The target is 8-oxo-dGTP diphosphatase from a Bdellovibrionales bacterium. The binder, an antibody Fv, meets it where strands and helices bring aromatic and acidic side chains close together.

Target sequence: MTKVVAGIIWNDDGQILIGKRGPQQGHLAGKWEFPGGKVESGETPEQALSREITEEIGIAINELAAFEELTWAYSGHPIHLIALSAKWAGGEPQALEHDELVWVLPELLSLYDFAPADWGLVFSLDPHYQITAQEKSSPSPEPHS

Starting design: VH: EVQLEQSGAELMKPGASVKISCKATGYIDKHLIIEWIKQRPGHSLEWIGEIQPGSGKTYYNEKVKGKVTFTADASSNTAYMQLSSLTSEDSAVYYCARSNRASLYWGQGTTLTVSS VL: DIELTQSPATLSVTPGDSVSLSCRASQSIRNNLHWYQQKSHESPRLLIKYVMFQMSGIPSRFSGSGSGTDFTLSINSVETEDFGVYFCQQTLEKPSTFGGGTKLDIK

The two are predicted to dock like this:
């Protein structure tokens, strides 16, 4: 089973970075994803994410934390998707591997046509799981929620 | 990966109070949420509520209001559930569970028996 | 509160059979549906989150489908270790709620 990391990367405006897969991505070209890549031998998931984000986007990230783990077993090559939350810590995003990069509020993620495995992360970012009525959760997305 | 260890079985008299603990170990992030679930013999699972140990924020199922109090010790990553004014209806297995974006990873359960 | 109705209550099968377990919500929960397995004297184990996403280490014979109000857990070629009770859970809104369970028994 292939181990893949993905970044839930937040900016200060509560938006998440997503990327459109380029033409060299085969049948998934044009699908949206949370940036990341394969975990290489000897890497932790955190190391893999930092490396992939530097290589693909050219930004620094910090405050990495476990967010979600999913298995996508409906394809011929099942994957183990490890999602980490992180904060944008410096640099301007550059589409070095992607056709396009955008910052998106969590409540707008479902408007994008994600790769199949990435939809699990979109669902996990659904803002409707609410706290008590007297606390009336703000729809303001917090980094690392 | 987070592991949850609950305090041991309790045998209590009606009218008493009991405090059940749930300690989280392993990979802990600051957004840890501990949820509590009740299961009476032959019944389904009943969500009691939750606490975020880092902030002390709580949410209670309206059905248990006044029966249950959540507390936590953030320094030891331990959550507590206190049940008061015990009755035979409180006899159940109580689970704590770690919430990860609403999906649950469960402790081993604590059996509470309330008998006269 | 959102009510979840599971059916059937009990399903008796022979190892090797394929089965489907139903969970129906009283209102749309979109994709906020999770499946658990509970064996005798054990705590529940999360099998599938968000309708169809298997947890790590869960056999591929378990799969989930549905959206909105109607959801299905499928087990292709049941094995002896699969017998137990299966629960669905919604997490769209608090209080989170569980279905009544489906007991998967050996025939």
């Amino acid at each position: 089973m292939t181990k893949v990391v993905a970044g839930i990367i937040w900016n200060d405006d509560g938006q998440i970075l997503i990327g459109k897969r380029g033409p060299q991505q085969g049948h998934l070209a044009g699908k949206w994803e949370f940036p990341g890549g394969k975990v290489e031998s000897g890497e932790t998931p955190e190391q893999a994410l930092s490396r992939e984000i530097t290589e693909e986007i050219g930004i620094a990230i910090n405050e990495l934390a476990a967010f979600e783990e999913l298995t996508w077993a409906y394809s011929g090559h099942p994957i183990h998707l490890i999602a980490l939350s992180a904060k944008w810590a410096g640099g301007e995003p550059q589409a070095l591997e992607h056709d396009e990069l955008v910052w998106v509020l969590p409540e707008l993620l479902s408007l994008y046509d994600f790769a199949p495995a990435d939809w699990g992360l979109v669902f996990s970012l659904d803002p409707h799981y609410q706290i008590t009525a007297q606390e009336k959760s703000s729809p303001s997305p917090e980094p690392h929620s | 990966e987070v592991q949850l260890e609950q305090s041991g079985a309790e045998l209590m008299k009606p009218g008493a109070s009991v405090k059940i603990s749930c300690k989280a170990t392993g990979y802990i992030d600051k957004h840890l949420i501990i949820e509590w679930i009740k299961q009476r013999p032959g019944h389904s699972l009943e969500w009691i509520g939750e606490i975020q140990p880092g902030s002390g924020k709580t949410y209670y199922n309206e059905k248990v209001k006044g029966k249950v109090t959540f507390t936590a010790d953030a320094s030891s990553n331990t959550a507590y559930m206190q049940l008061s004014s015990l009755t035979s209806e409180d006899s159940a297995v109580y689970y704590c569970a770690r919430s990860n974006r609403a999906s649950l990873y469960w402790g081993q359960g604590t059996t509470l028996t309330v008998s006269s | 509160d959102i009510e979840l109705t599971q059916s059937p209550a009990t399903l008796s099968v022979t190892p090797g059979d394929s089965v489907s377990l139903s969970c129906r919500a009283s209102q749309s929960i979109r994709n906020n549906l999770h499946w658990y397995q509970q064996k005798s004297h054990e705590s529940p184990r999360l099998l599938i989150k968000y309708v169809m996403f298997q947890m790590s280490g869960i056999p591929s014979r378990f799969s989930g489908s549905g959206s909105g109000t109607d959801f299905t857990l499928s087990i292709n070629s049941v094995e002896t270790e699969d017998f137990g009770v299966y629960f669905c859970q919604q997490t769209l809104e608090k209080p989170s709620t569980f279905g009544g369970g489906t007991k998967l028994d050996i025939k």

Binder residues are marked HC (heavy chain) or LC (light chain), and unmarked residues belong to the target. Numbering is sequential along each chain. All structures and binding effects here come from computation rather than experiment. Each trial is compared with the parent, the best design so far.

## Trial 1

LC Asn31Gln, LC Tyr50Pro and LC Lys94Pro are made together. In the parent, the asparagine touches Phe123, the tyrosine Phe123 and Ser124, and the lysine Tyr129 and Gln130. Predicted affinity decreases sharply, and no reliable binding geometry emerges. The prolines may distort their loops, although no substitution is isolated.

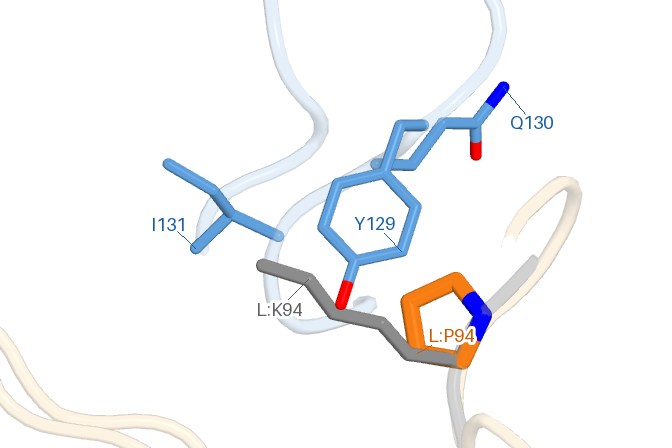
LC Lys94Pro is overlaid on the parent's pose, with the old side chain gray, the new one orange, and target Tyr129, Gln130 and Ile131 blue. These views use one predicted model apiece and draw its polar contacts as dashes; only those that persist from model to model count as bonds in the text.

## Trial 2

HC Arg101Asp reverses a charge beside Phe67, while LC Phe53Leu replaces a ring lying among Leu70, Trp72, Ala117, Trp119, Gly120 and Phe123. The pair is predicted to be severely damaging, leaving the pose uncertain. Leucine may underfill this hydrophobic patch, and aspartate may suit the acidic surroundings poorly.

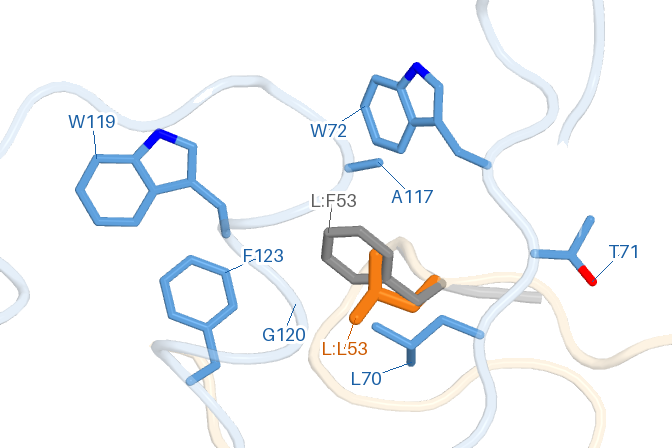
LC Phe53Leu is overlaid on the parent's pose near Leu70, Trp72, Trp119 and Phe123.

## Trial 3

This trial combines HC His31Arg, LC Gln54Leu and LC Leu92Tyr. The histidine has no steady partner, the glutamine shares a backbone hydrogen bond with Thr71, and LC Leu92 rests against His128. The variant comes out behind in the prediction. Without a dependable pose, the contacts cannot explain why.

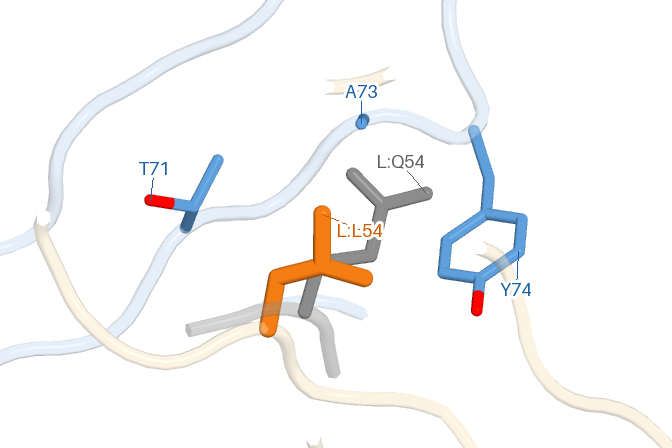
LC Gln54Leu appears with Thr71, Ala73 and Tyr74.

## Trial 4

HC Arg101Trp, LC Asn32His and LC Met52Phe alter residues that, respectively, touch Phe67, hydrogen-bond to Asp126, and lie against Trp72 and Tyr74. The modelled interaction gets weaker, and its geometry is unresolved. Three new rings may crowd the interface.

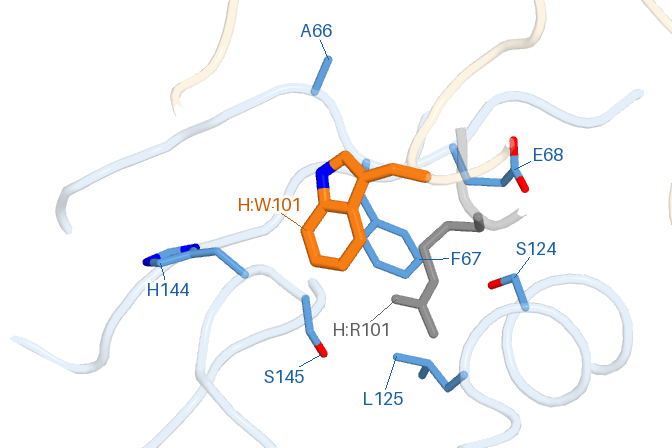
HC Arg101Trp is overlaid on the parent's pose near Phe67, Glu68 and Ser124.

## Trial 5

HC Arg101Lys and LC Met52Leu change the residues facing Phe67 and the Trp72/Tyr74 pair, while LC Thr91Met changes one touching Tyr129. Predicted binding is greatly reduced, with no trustworthy pose. Keeping the positive charge at HC 101 does not protect this combination, but any of the three could be responsible.

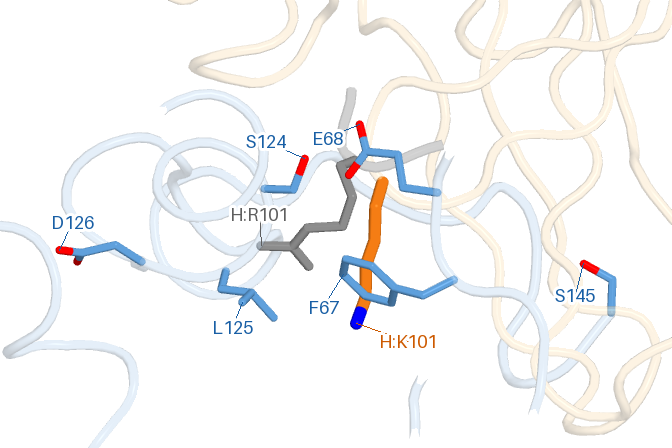
HC Arg101Lys appears with Phe67, Glu68, Ser124 and Asp126.

## Trial 6

LC Lys94Leu replaces the lysine lying against Tyr129 and Gln130. Predicted affinity increases, and this variant becomes the parent.

The binder shifts so that the backbones of LC Leu94 and LC Leu92 hydrogen-bond to Gln130. LC Tyr50 gains a hydrogen bond to Glu68, while LC Thr91 leaves Tyr129. The benefit probably reflects this repositioning more than any packing by the new side chain.

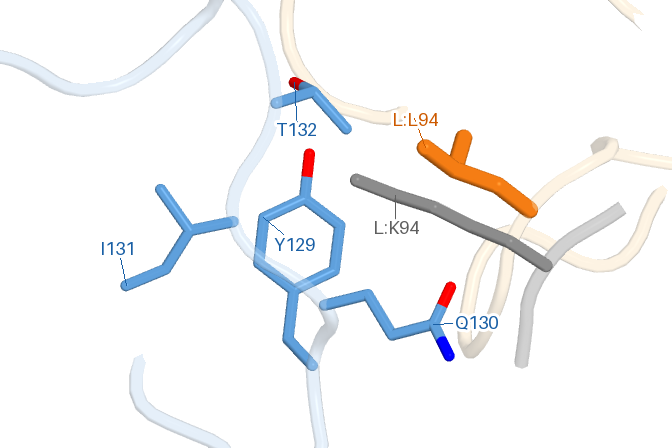
LC Lys94Leu appears with Tyr129, Gln130, Ile131 and Thr132.

## Trial 7

LC Ser56Gly trims a residue that only brushes Thr71. The modelled interaction gets much weaker, and the binder cannot be placed reliably. So slight a contact hardly explains the loss; glycine may make the loop too flexible.

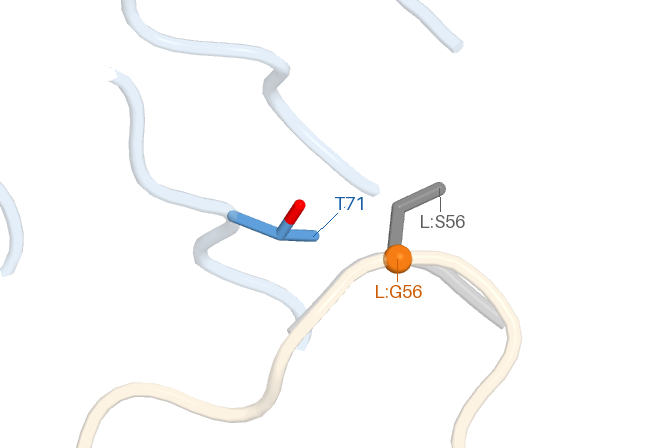
LC Ser56Gly is overlaid on the parent's pose beside Thr71.

## Trial 8

LC Arg30Tyr replaces an arginine that forms a salt bridge with Asp126 and leans on His128. The substitution is predicted to be strongly damaging, and no clear pose remains. Neutral tyrosine cannot reproduce the charge pair, which likely helps anchor this loop.

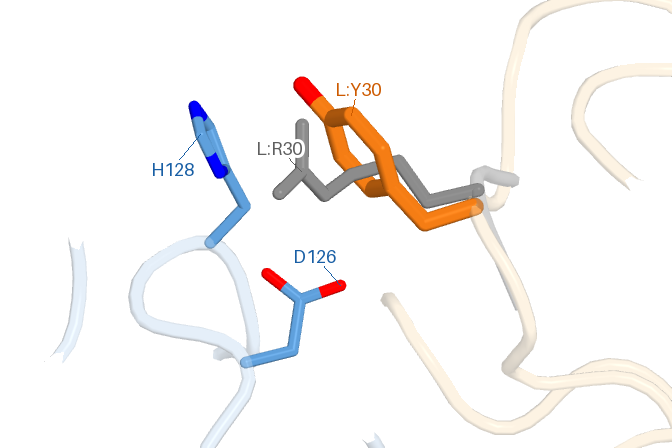
LC Arg30Tyr is overlaid on the parent's pose beside Asp126 and His128.

## Trial 9

HC Asn100Glu accompanies HC Arg101Phe. The asparagine grazes Phe67, Glu68 and Gln134, while the arginine in this parent touches Tyr129 and hydrogen-bonds to the Ser124 backbone. The variant comes out far behind in the prediction, with an uncertain pose. Glutamate may repel Glu68, and a phenylalanine side chain cannot donate a hydrogen bond.

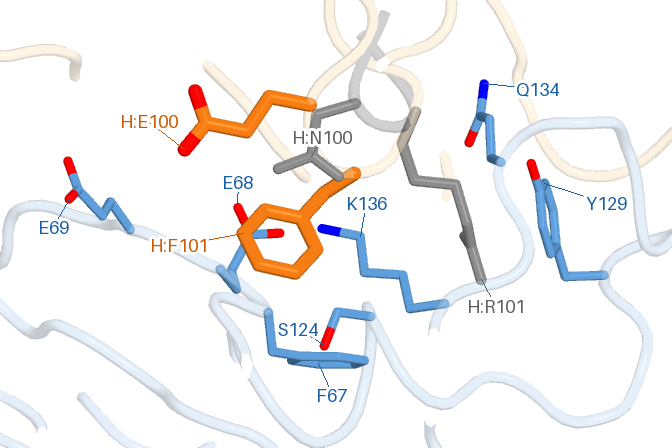
HC Asn100Glu and HC Arg101Phe are overlaid on the parent's pose near Phe67, Glu68, Ser124 and Tyr129.

## Trial 10

HC Asn100Phe alone replaces the asparagine that skims Phe67, Glu68 and Gln134. Predicted affinity decreases steeply. The new ring does lie against Phe67, but the binder moves, suggesting that so large and rigid a group fits awkwardly.

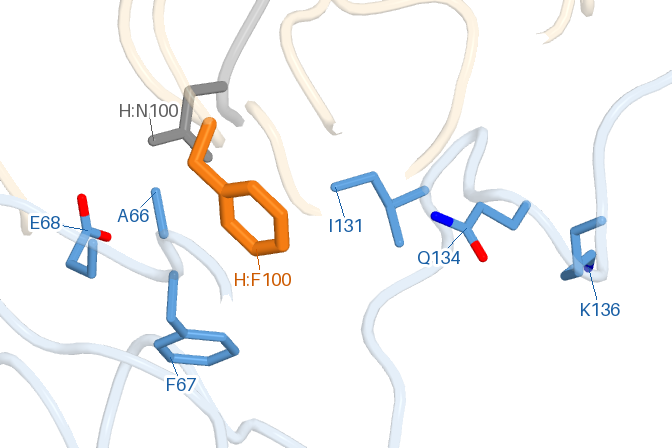
HC Asn100Phe appears with Ala66, Phe67, Glu68 and Gln134.

## Trial 11

HC Lys30Tyr changes a residue without a consistent partner, and LC Asn31Ile changes one touching Phe123. Predicted binding is much reduced, and the geometry is unresolved. Branched isoleucine might disturb its loop, but the contacts do not establish a cause.

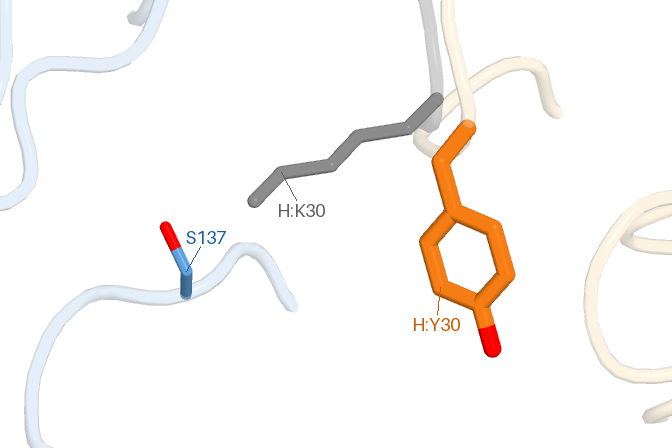
HC Lys30Tyr is overlaid on the parent's pose beside Ser137.

## Trial 12

LC Met52Phe now stands alone. The methionine rests on Trp72, and its backbone hydrogen-bonds to Tyr74. The change is predicted to be highly damaging.

Phenylalanine keeps that bond and settles against Tyr74, but the binder shifts. Although new hydrogen bonds form elsewhere, LC Arg30 loses its salt bridge with Asp126 and HC Arg101 its bond to Ser124. These distant losses plausibly outweigh the gains.

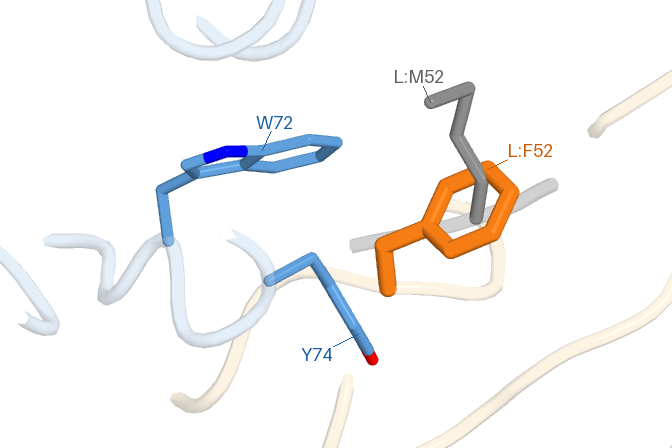
LC Met52Phe appears with Trp72 and Tyr74.

## Trial 13

HC Asn100Leu and LC Ser56Thr replace two lightly engaged residues, the first near Phe67, Glu68 and Gln134, the second near Thr71. The modelled interaction gets stronger, and both substitutions are carried forward.

Leucine lies along Ala66 through Glu69, while threonine touches Met1 and hydrogen-bonds to Thr71 through both backbone and side chain. In the adjusted pose, HC Tyr105 bonds to Glu69, though LC Met52 leaves Trp72 and LC Phe53 leaves Leu70. Closer contact along this stretch may explain the gain, but neither substitution can be credited alone.

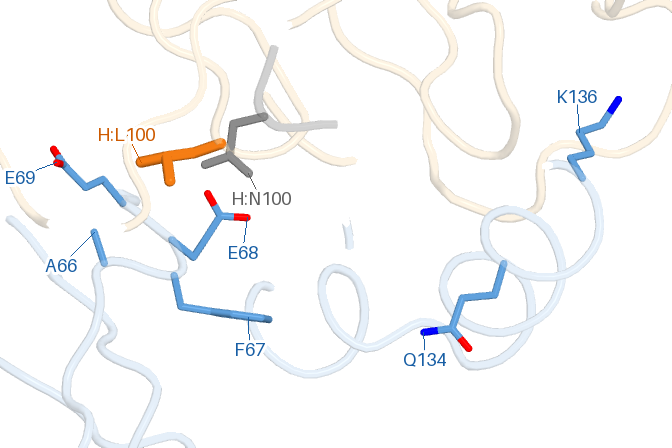
HC Asn100Leu appears with Ala66, Phe67, Glu68 and Glu69.

## Trial 14

HC Tyr59Ala removes a ring that just reaches Lys136, and HC Leu100Ile reshapes the side chain spanning Ala66 through Glu69. Predicted affinity decreases.

Alanine touches Lys136, but isoleucine retains only Glu68, and LC Lys49 stops packing against that residue. Branching nearer the backbone may fit less well, although the missing tyrosine could also matter.

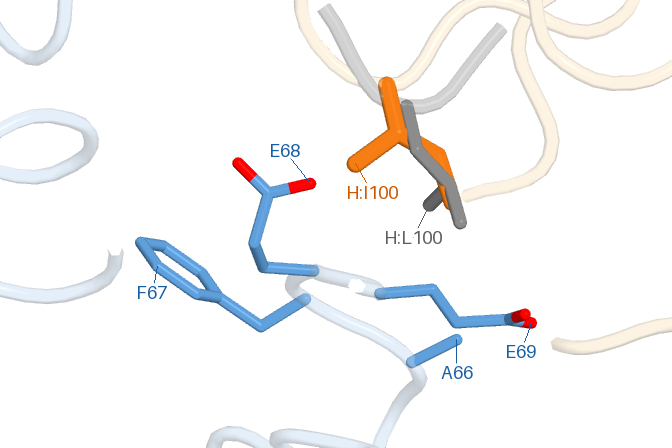
HC Leu100Ile appears with Ala66, Phe67, Glu68 and Glu69.

## Trial 15

HC Tyr27Arg and HC Leu104Ile accompany the reversion LC Leu94Lys. The tyrosine touches Pro45 and hydrogen-bonds to Glu46, HC Leu104 grazes Glu69, and LC Leu94 by now has no stable contact. Predicted binding is improved, and all three enter the parent.

Arginine keeps Pro45 and forms a salt bridge with Glu46, isoleucine brushes Glu68, and the lysine backbone bonds to Lys136. As the pose adjusts, HC Thr58 bonds to Ser138 and LC Phe53 regains Leu70, while LC Lys49 loses its bond to Glu69. The new charge pair is a plausible contributor, though it is not isolated. The return of lysine suggests that leucine's earlier advantage depends on context.

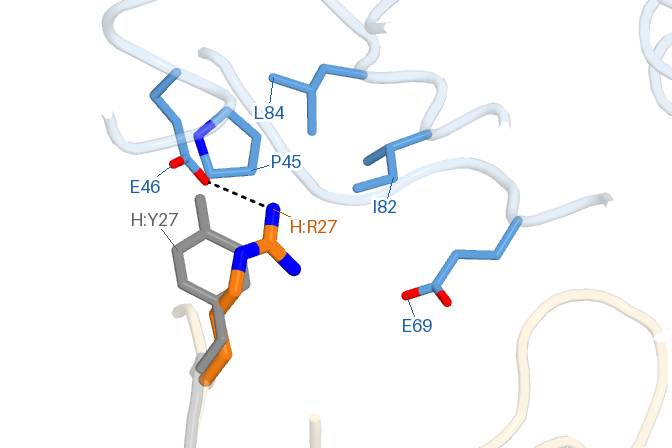
HC Tyr27Arg appears with Pro45, Glu46 and Glu69.

## Trial 16

HC Arg101Gly removes the side chain that touches Tyr129 and bonds to the Ser124 backbone. The variant falls far behind in the prediction and has no dependable pose. Lost contacts and a looser loop could both contribute.

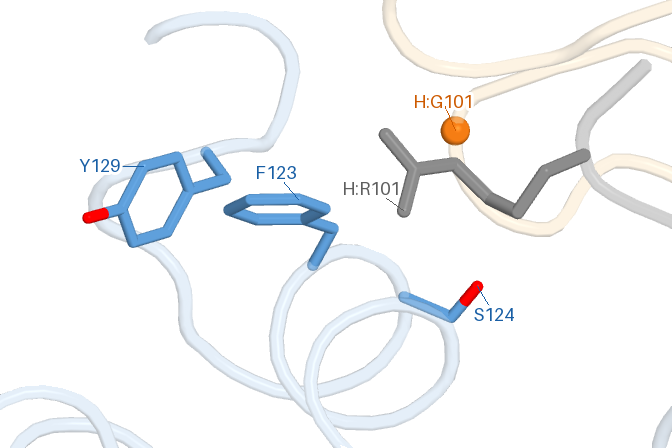
HC Arg101Gly is overlaid on the parent's pose near Phe123, Ser124 and Tyr129.

## The resulting design

The best design is that of trial 15, which comes out far ahead of the start in the prediction. Its net substitutions are HC Tyr27Arg, HC Asn100Leu, HC Leu104Ile and LC Ser56Thr.

Final design: VH: EVQLEQSGAELMKPGASVKISCKATGRIDKHLIIEWIKQRPGHSLEWIGEIQPGSGKTYYNEKVKGKVTFTADASSNTAYMQLSSLTSEDSAVYYCARSLRASIYWGQGTTLTVSS VL: DIELTQSPATLSVTPGDSVSLSCRASQSIRNNLHWYQQKSHESPRLLIKYVMFQMTGIPSRFSGSGSGTDFTLSINSVETEDFGVYFCQQTLEKPSTFGGGTKLDIK

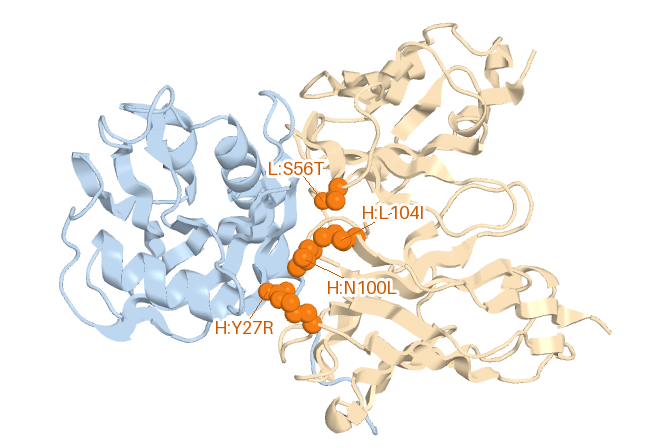
The final complex shows the target in pale blue and the binder in pale orange, with side chains that differ from the start as orange spheres.

The predictions favor a hydrophobic center bordered by charged and polar partners. The rings of LC Phe53 and LC Tyr50 cover the patch around Leu70 and Phe123, with LC Phe53 also reaching Trp72 and Trp119. Positive side chains meet the acids: LC Arg30 pairs with Asp126, LC Lys49 with Glu68, and HC Arg27 with Glu46. HC Arg101 holds Ser124 and Tyr129, and every variant replacing it fares worse. Leucine at HC 100 and threonine at LC 56 are favored together, supplying moderate bulk and a hydroxyl along Ala66 through Thr71.

Single substitutions give the clearest warnings. The predictions disfavor phenylalanine at HC 100 or LC 52, tyrosine at LC 30, and glycine at HC 101 or LC 56. They favor added contact that leaves the arginines at LC 30 and HC 101 engaged.